# Design review: a minibinder against an Actinomycetes F5/8 type C domain-containing protein

The target was an F5/8 type C domain-containing protein from Actinomycetes.

Target sequence: MPSSTLHLIENCFVTDSSGCHRYDFWNEQALFDGRPDTGWCPPSRTEPFTEYLDIDLGSVCTPVRIRIQRRPAPKVSTGFPPILCVVAFPDGQPPRTVLSEEDIQAPAGGWWEHDLEPVPTRRLRLEAPNRIQRPNGTYVLQFMQLQLLEQ

Starting binder sequence: DLFDDKQMTLLYLQFKYMVKVVLEDVKNGDPNARKQAKRAYNFGKLIIPRFPKDNPLGIELIAEMEKMLAELEEVIKNH

Backbone model:
Amino acid sequence: MPSSTLHLIENCFVTDSSGCHRYDFWNEQALFDGRPDTGWCPPSRTEPFTEYLDIDLGSVCTPVRIRIQRRPAPKVSTGFPPILCVVAFPDGQPPRTVLSEEDIQAPAGGWWEHDLEPVPTRRLRLEAPNRIQRPNGTYVLQFMQLQLLEQ
Amino acid sequence: DLFDDKQMTLLYLQFKYMVKVVLEDVKNGDPNARKQAKRAYNFGKLIIPRFPKDNPLGIELIAEMEKMLAELEEVIKNH
Repeated sequence: MPSSTLHLIENCFVTDSSGCHRYDFWNEQALFDGRPDTGWCPPSRTEPFTEYLDIDLGSVCTPVRIRIQRRPAPKVSTGFPPILCVVAFPDGQPPRTVLSEEDIQAPAGGWWEHDLEPVPTRRLRLEAPNRIQRPNGTYVLQFMQLQLLEQ
Repeated sequence: DLFDDKQMTLLYLQFKYMVKVVLEDVKNGDPNARKQAKRAYNFGKLIIPRFPKDNPLGIELIAEMEKMLAELEEVIKNH
């Protein structure tokens, strides 16, 4: 099986977001710490809300694949969004949508991953409409890890 | 490319709480505390140069983060 070797973009960090529920456990930067037991959870919402991350890649690179880890399931939903949009910002050009997916299903405790349209960029914006209401009437999103890969 | 006030505030809080978690991990004897200290240190080193030095908020937050970098260095050296 021919395979292209993909490499983790090592210096990703979040420069803006829709916030976090707790900075000590659900801090946005925990997406990149390699710990499956930490991650990013924005504040609980009482109405549908589009959560977002602005991610600096550390340098101009060409991400070709995204991987996001879903929280291991308790008995209730862990808030993995069914809709995801990723936008790149190439120098001197309009923003480019590099991923637009609906009906996403991720295995509990597992990884969801998808190819990205290759666009050289230092920045990605990830947007996730948070439309899955929990039984207590709130909307919650939880990602444990996020990886961006380049060739 | 320099961070604006909103970005500086966000990144400072994120760094501060990363350091807080690391220091608690050290206190609790977590075997991964040194690795997490190195990660937090690298994050601090990536963001600090982009805080504006001609901005009073930038000056203040750089000083606070440099203190936290020194704490992380102690963890890395001693753990």

Every structure and outcome below was predicted by computation, and none was measured.

## 1. F3H, Q7S and R50E

The F3H, Q7S and R50E variant was predicted to bind far less strongly than the starting design. Binder Phe3 had rested against target Phe13, binder Gln7 had grazed target Thr15, and binder Arg50 had formed a salt bridge with target Asp56. The variant could not be placed reliably. Glutamate may have repelled Asp56, but its effect was not isolated.

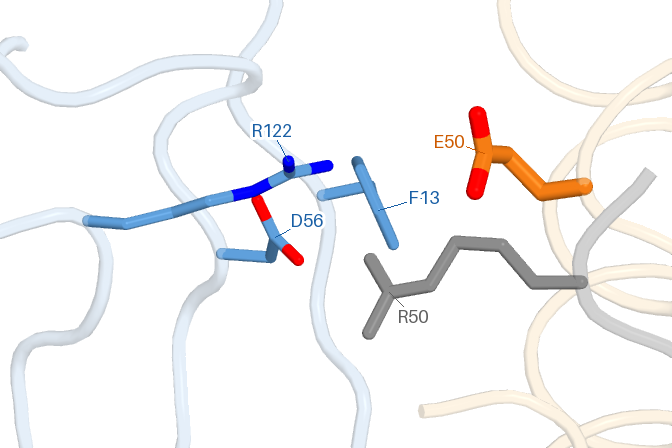
R50E near target Phe13, Asp56 and Arg122, with the old side chain gray, the new one orange and target residues blue. Here and below, any dashes link polar atoms that lie close in one sampled model; the text counts only contacts that most of the models share.

## 2. L11Y, Q36W and R50Q

Carrying L11Y, Q36W and R50Q, the modelled complex appeared far less stable than the starting one. Binder Leu11 had sat loosely against target Phe13, Val14, Thr15 and Gln29, while binder Gln36 had leaned on target Arg35. No dependable pose emerged. Crowding by the new rings and loss of binder Arg50's charge were both plausible causes.

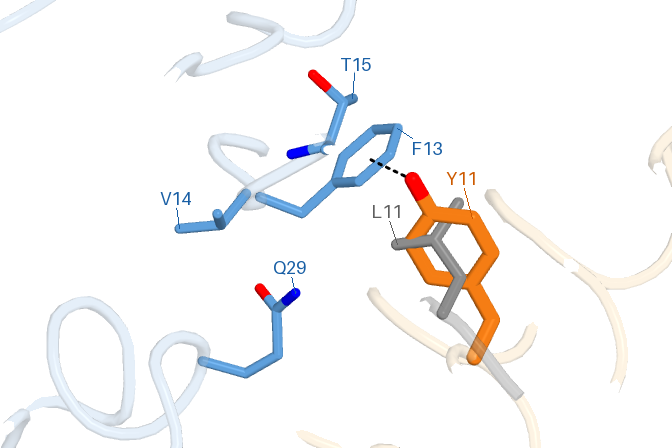
L11Y beside target Phe13, Val14, Thr15 and Gln29.

## 3. R50Y

The binder bearing R50Y was predicted to engage the target less tightly than the starting design, and its placement was uncertain. Neutral tyrosine could not reproduce the salt bridge from helix 2 to target Asp56. This single mutation suggested that the pairing was worth keeping, despite the like charge of target Arg122 nearby.

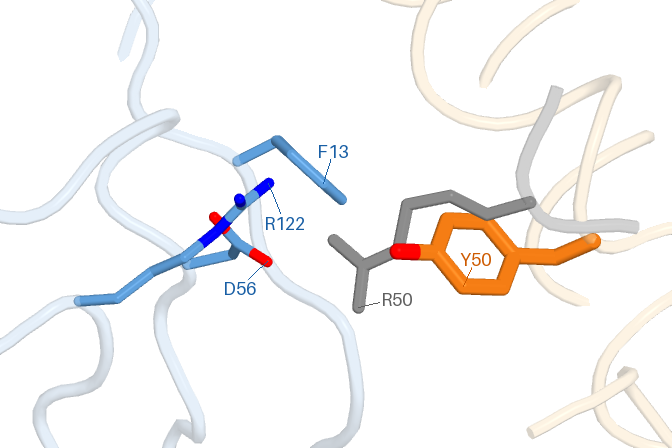
R50Y with target Phe13, Asp56 and Arg122.

## 4. D25E

A first look at D25E predicted little change in binding, so the starting design stayed. Both aspartate and glutamate at this helix 1 position formed a salt bridge with target Arg35. The flexible arginine probably accommodated the longer acid.

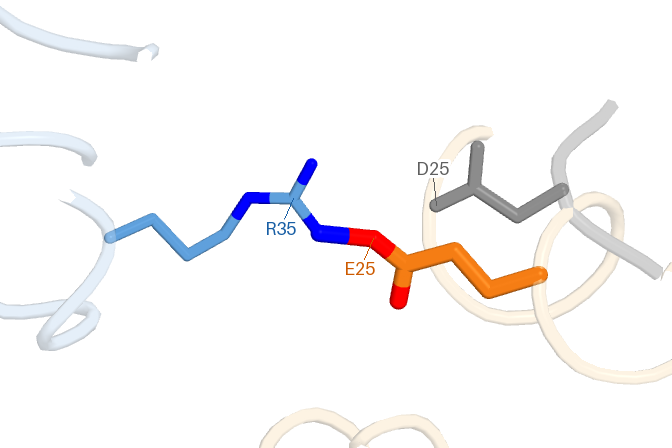
D25E beside target Arg35.

## 5. L13K

For the L13K variant, the computed verdict was an equivalent binder, and it was not kept. Lysine lay against target Tyr23 as leucine had, presumably using its hydrocarbon stem. Along helix 1, binder Leu11 gained packing with target Phe13, and binder Tyr17 hydrogen-bonded to the backbone of target Asp24. Binder Gln14, however, lost its backbone hydrogen bond to target Asn27 and its packing with Asn27 and Glu28. These shifts may have cancelled out.

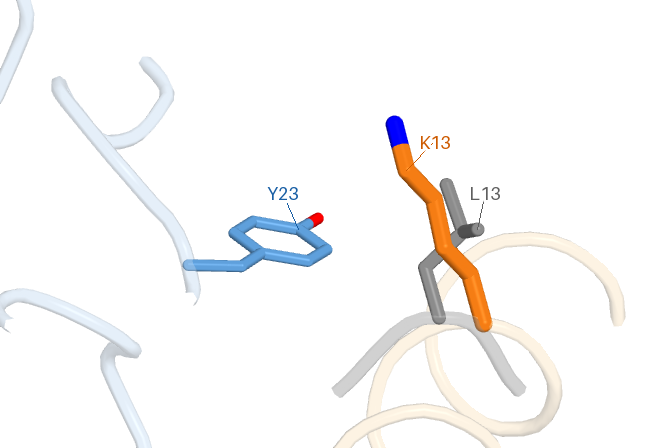
L13K beside target Tyr23.

## 6. L11N

In silico, L11N lowered the expected affinity relative to the starting design and left the pose unresolved. Binder Leu11, on helix 1, had only brushed target Phe13, Val14, Thr15 and Gln29, so its contacts explained little. A polar amide may have been poorly suited to this partly hydrophobic patch, or asparagine may have weakened the helix.

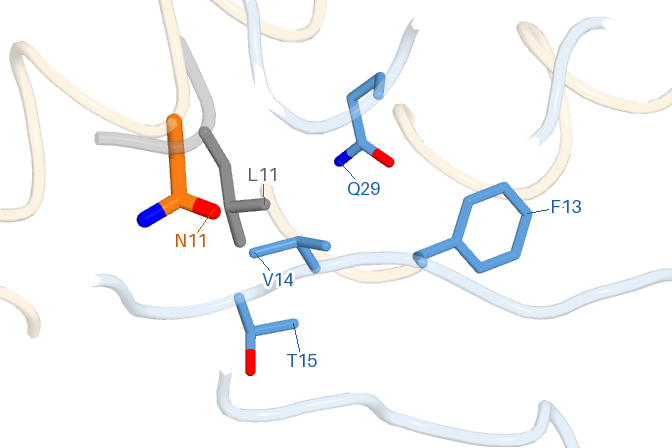
L11N near target Phe13, Val14, Thr15 and Gln29.

## 7. L13M, Y17F and I47R

The L13M, Y17F and I47R variant seemed, in the model, to bind less strongly than the starting design. Binder Leu13 and Tyr17 had both met target Tyr23, with Tyr17 also reaching target Asp24, and binder Ile47 had pressed against target Phe13. The new contacts could not be established. Replacing a compact hydrophobic residue with arginine was the most drastic change, though any of the mutations could have contributed.

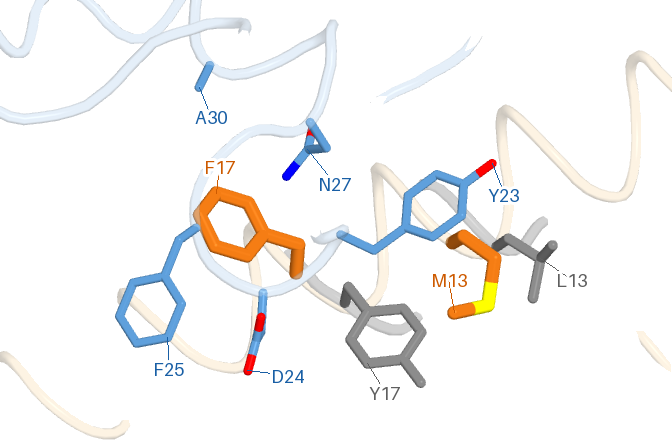
Y17F and L13M with target Tyr23, Asp24, Phe25, Asn27 and Ala30.

## 8. Q7M, Q36M and I47E

With Q7M, Q36M and I47E, the predicted complex appeared much less stable than the starting one and had no trustworthy pose. Methionines replaced the binder glutamines near target Thr15 and Arg35, and a charged residue again replaced binder Ile47 on helix 2. This fitted a preference for nonpolar neighbours around target Phe13, although Ile47 was never changed alone.

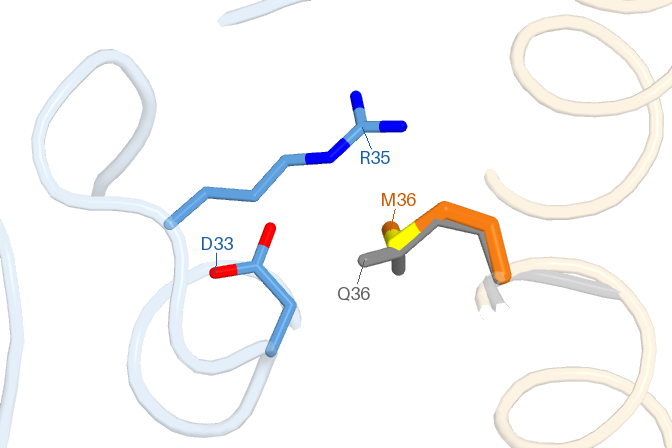
Q36M near target Asp33 and Arg35, with the variant overlaid on the earlier design's pose.

## 9. L13V

The binder bearing L13V was expected to engage the target about as tightly as the starting design, which remained the best design so far. Valine still reached target Tyr23. Binder Leu10 lost packing with target Asp16, and binder Gln14 lost its backbone hydrogen bond to target Asn27 and its packing with Glu28, at no evident cost. Together with L13K, this suggested a tolerant position.

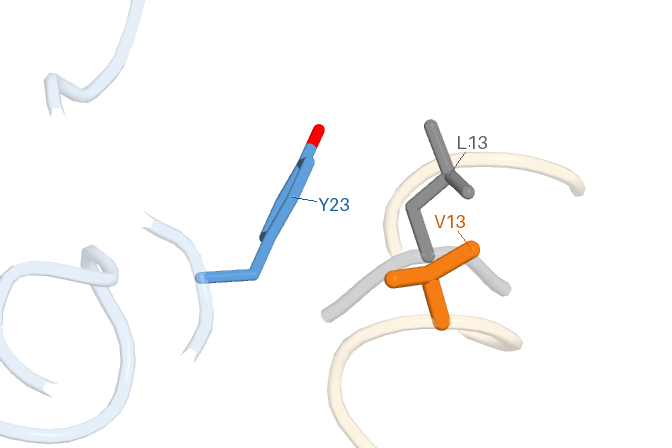
L13V next to target Tyr23.

## 10. Q14N

On review, Q14N seemed to help predicted binding greatly, and the variant became the best design so far. Binder Gln14, on helix 1, had packed against target Asn27, Glu28 and Gln29, with a backbone hydrogen bond to Asn27 and hydrogen bonds to Glu28 and Gln29. Asparagine kept these bonds and added another to Asn27, while giving up the Glu28 packing. Binder Leu10 also gained packing with target Thr15, as did binder Leu11 with target Phe13. The shorter amide may have let the helix settle closer while still satisfying its polar partners.

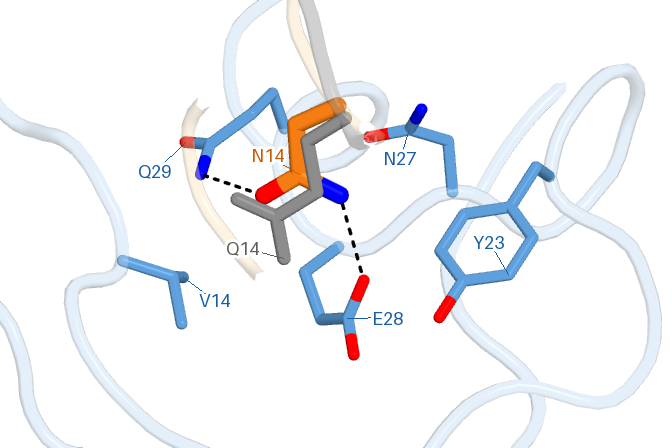
Q14N among target Val14, Tyr23, Asn27, Glu28 and Gln29.

## 11. F3M, R39M and R50A

For F3M, R39M and R50A, added to the Q14N design, the computed verdict was a severely impaired binder. Binder Arg39 had hydrogen-bonded to the backbone of target Gln29 and lain against target Phe32 and Asp33. The variant, which could not be positioned with confidence, also lacked the loop's aromatic ring at target Phe13 and the charge facing target Asp56. R50Y implicated that lost charge, but the effects could not be separated.

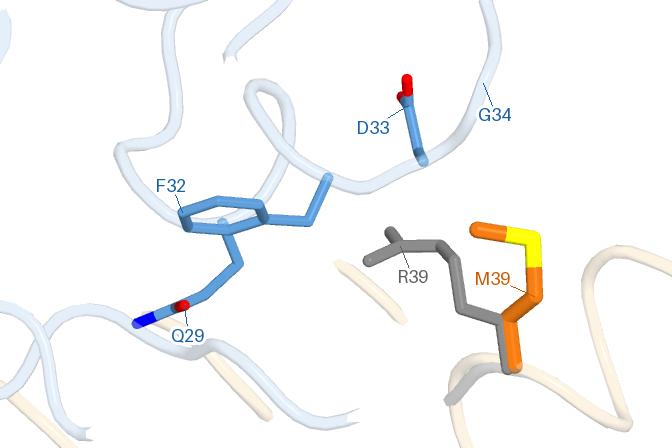
R39M near target Gln29, Phe32, Asp33 and Gly34, with the variant overlaid on the earlier design's pose.

## 12. Y17G, M18F and R39K

In silico, Y17G, M18F and R39K raised the expected affinity over the Q14N design, and all were carried forward. Binder Gly17 barely reached target Tyr23, where tyrosine had packed, and binder Lys39 only skimmed target Asp33 and Gly34. Binder Phe18 lay against target Asp33, whereas methionine had met target Gln29. Binder Val21 gained packing with target Phe25, while binder Asn14 lost its hydrogen bond to target Gln29. The new packing along helix 1 may have outweighed the losses, but no single mutation could be credited.

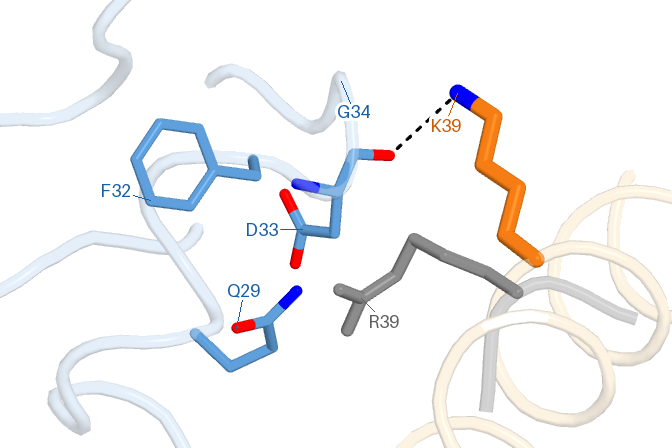
R39K with target Gln29, Phe32, Asp33 and Gly34.

## 13. N14S, Q36Y and R50W

The N14S, Q36Y and R50W variant was predicted to bind far less strongly than the best design so far. Binder Asn14 had nestled against target Asn27 and Gln29, and binder Gln36 had hydrogen-bonded to the backbone of target Asp33 while touching Arg35. With no reliable pose, the causes remained speculative: serine may have been too short, tyrosine too bulky, and tryptophan could not form the salt bridge to target Asp56.

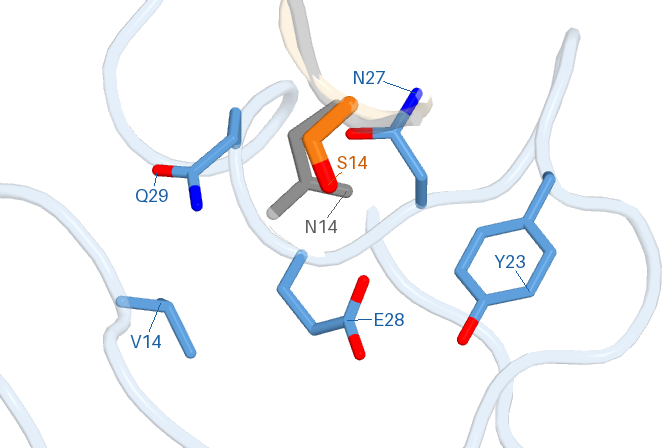
N14S among target Val14, Tyr23, Asn27, Glu28 and Gln29.

## 14. L46A

Carrying L46A, the modelled complex appeared far less stable than that of the best design so far. Binder Leu46, on helix 2, had packed against target Asn11 and Phe13, whereas alanine made no consistent contact. Its methyl group was probably too small to cover that hydrophobic ring.

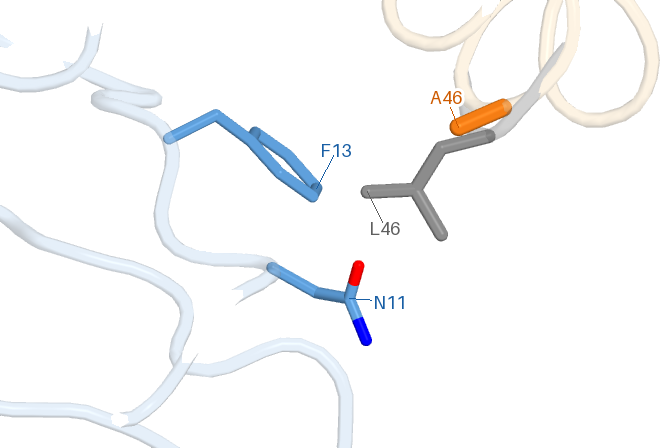
L46A beside target Asn11 and Phe13.

## 15. Q7N

The binder bearing Q7N was predicted to engage the target much less tightly than the best design so far. Binder Gln7, on helix 1, had scarcely touched target Thr15, while asparagine hydrogen-bonded to that residue's backbone. Binder Phe18 also gained packing with target Gln29. These gains did not explain the decline, and they showed that an added hydrogen bond need not improve a design.

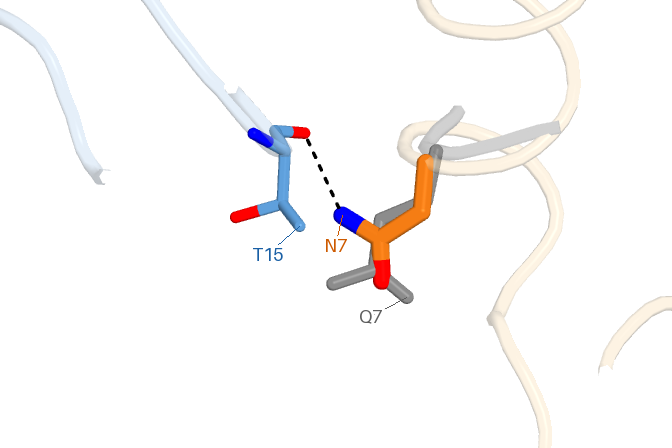
Q7N next to target Thr15.

## 16. N14L, K20E and K39L

Assessed together, N14L, K20E and K39L seemed to hurt predicted binding badly compared with the best design so far, and no clear pose emerged. Leucines replaced the binder's amide at target Asn27 and Gln29 and its lysine near target Asp33 and Gly34. Binder Lys20 had formed a salt bridge with target Asp24, which glutamate would be expected to repel. Lost polarity and reversed charge could both have mattered.

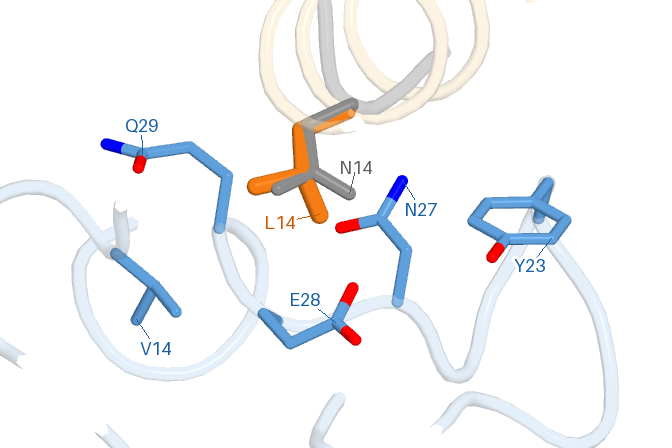
N14L near target Val14, Tyr23, Asn27, Glu28 and Gln29, with the variant overlaid on the earlier design's pose.

## The resulting design and what the target wants

The best design overall was variant 12, carrying Q14N, Y17G, M18F and R39K. It ranked far above the start, and its interface was predicted with confidence.

Final binder sequence: DLFDDKQMTLLYLNFKGFVKVVLEDVKNGDPNARKQAKKAYNFGKLIIPRFPKDNPLGIELIAEMEKMLAELEEVIKNH

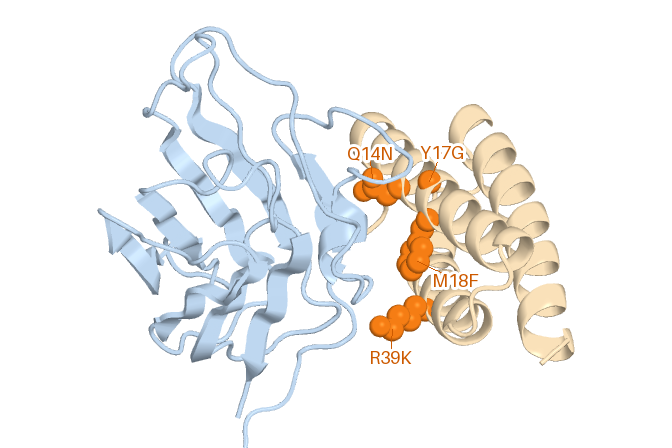
The final complex, with the target pale blue, the binder pale orange and side chains that differ from the start as orange spheres.

The predictions favored hydrophobic side chains around target Phe13, supplied by binder Phe3, Leu11, Phe43, Leu46 and Ile47. Single mutations supported this at positions 11 and 46. They also favored asparagine over glutamine at binder position 14, facing target Asn27 and Gln29. Binder Gly17, Phe18 and Lys39 were supported only as a set.

The favored design paired binder Lys6, Lys20 and Arg50 with target Asp16, Asp24 and Asp56, respectively, although of these only Arg50 was tested alone. Either acid served at binder position 25 opposite target Arg35, and binder position 13 accepted leucine, lysine or valine.

On the binder, the predictions argued against shrinking Leu46, putting asparagine at position 7 or 11, removing the positive charge at position 50 and, less certainly, introducing a charge at position 47.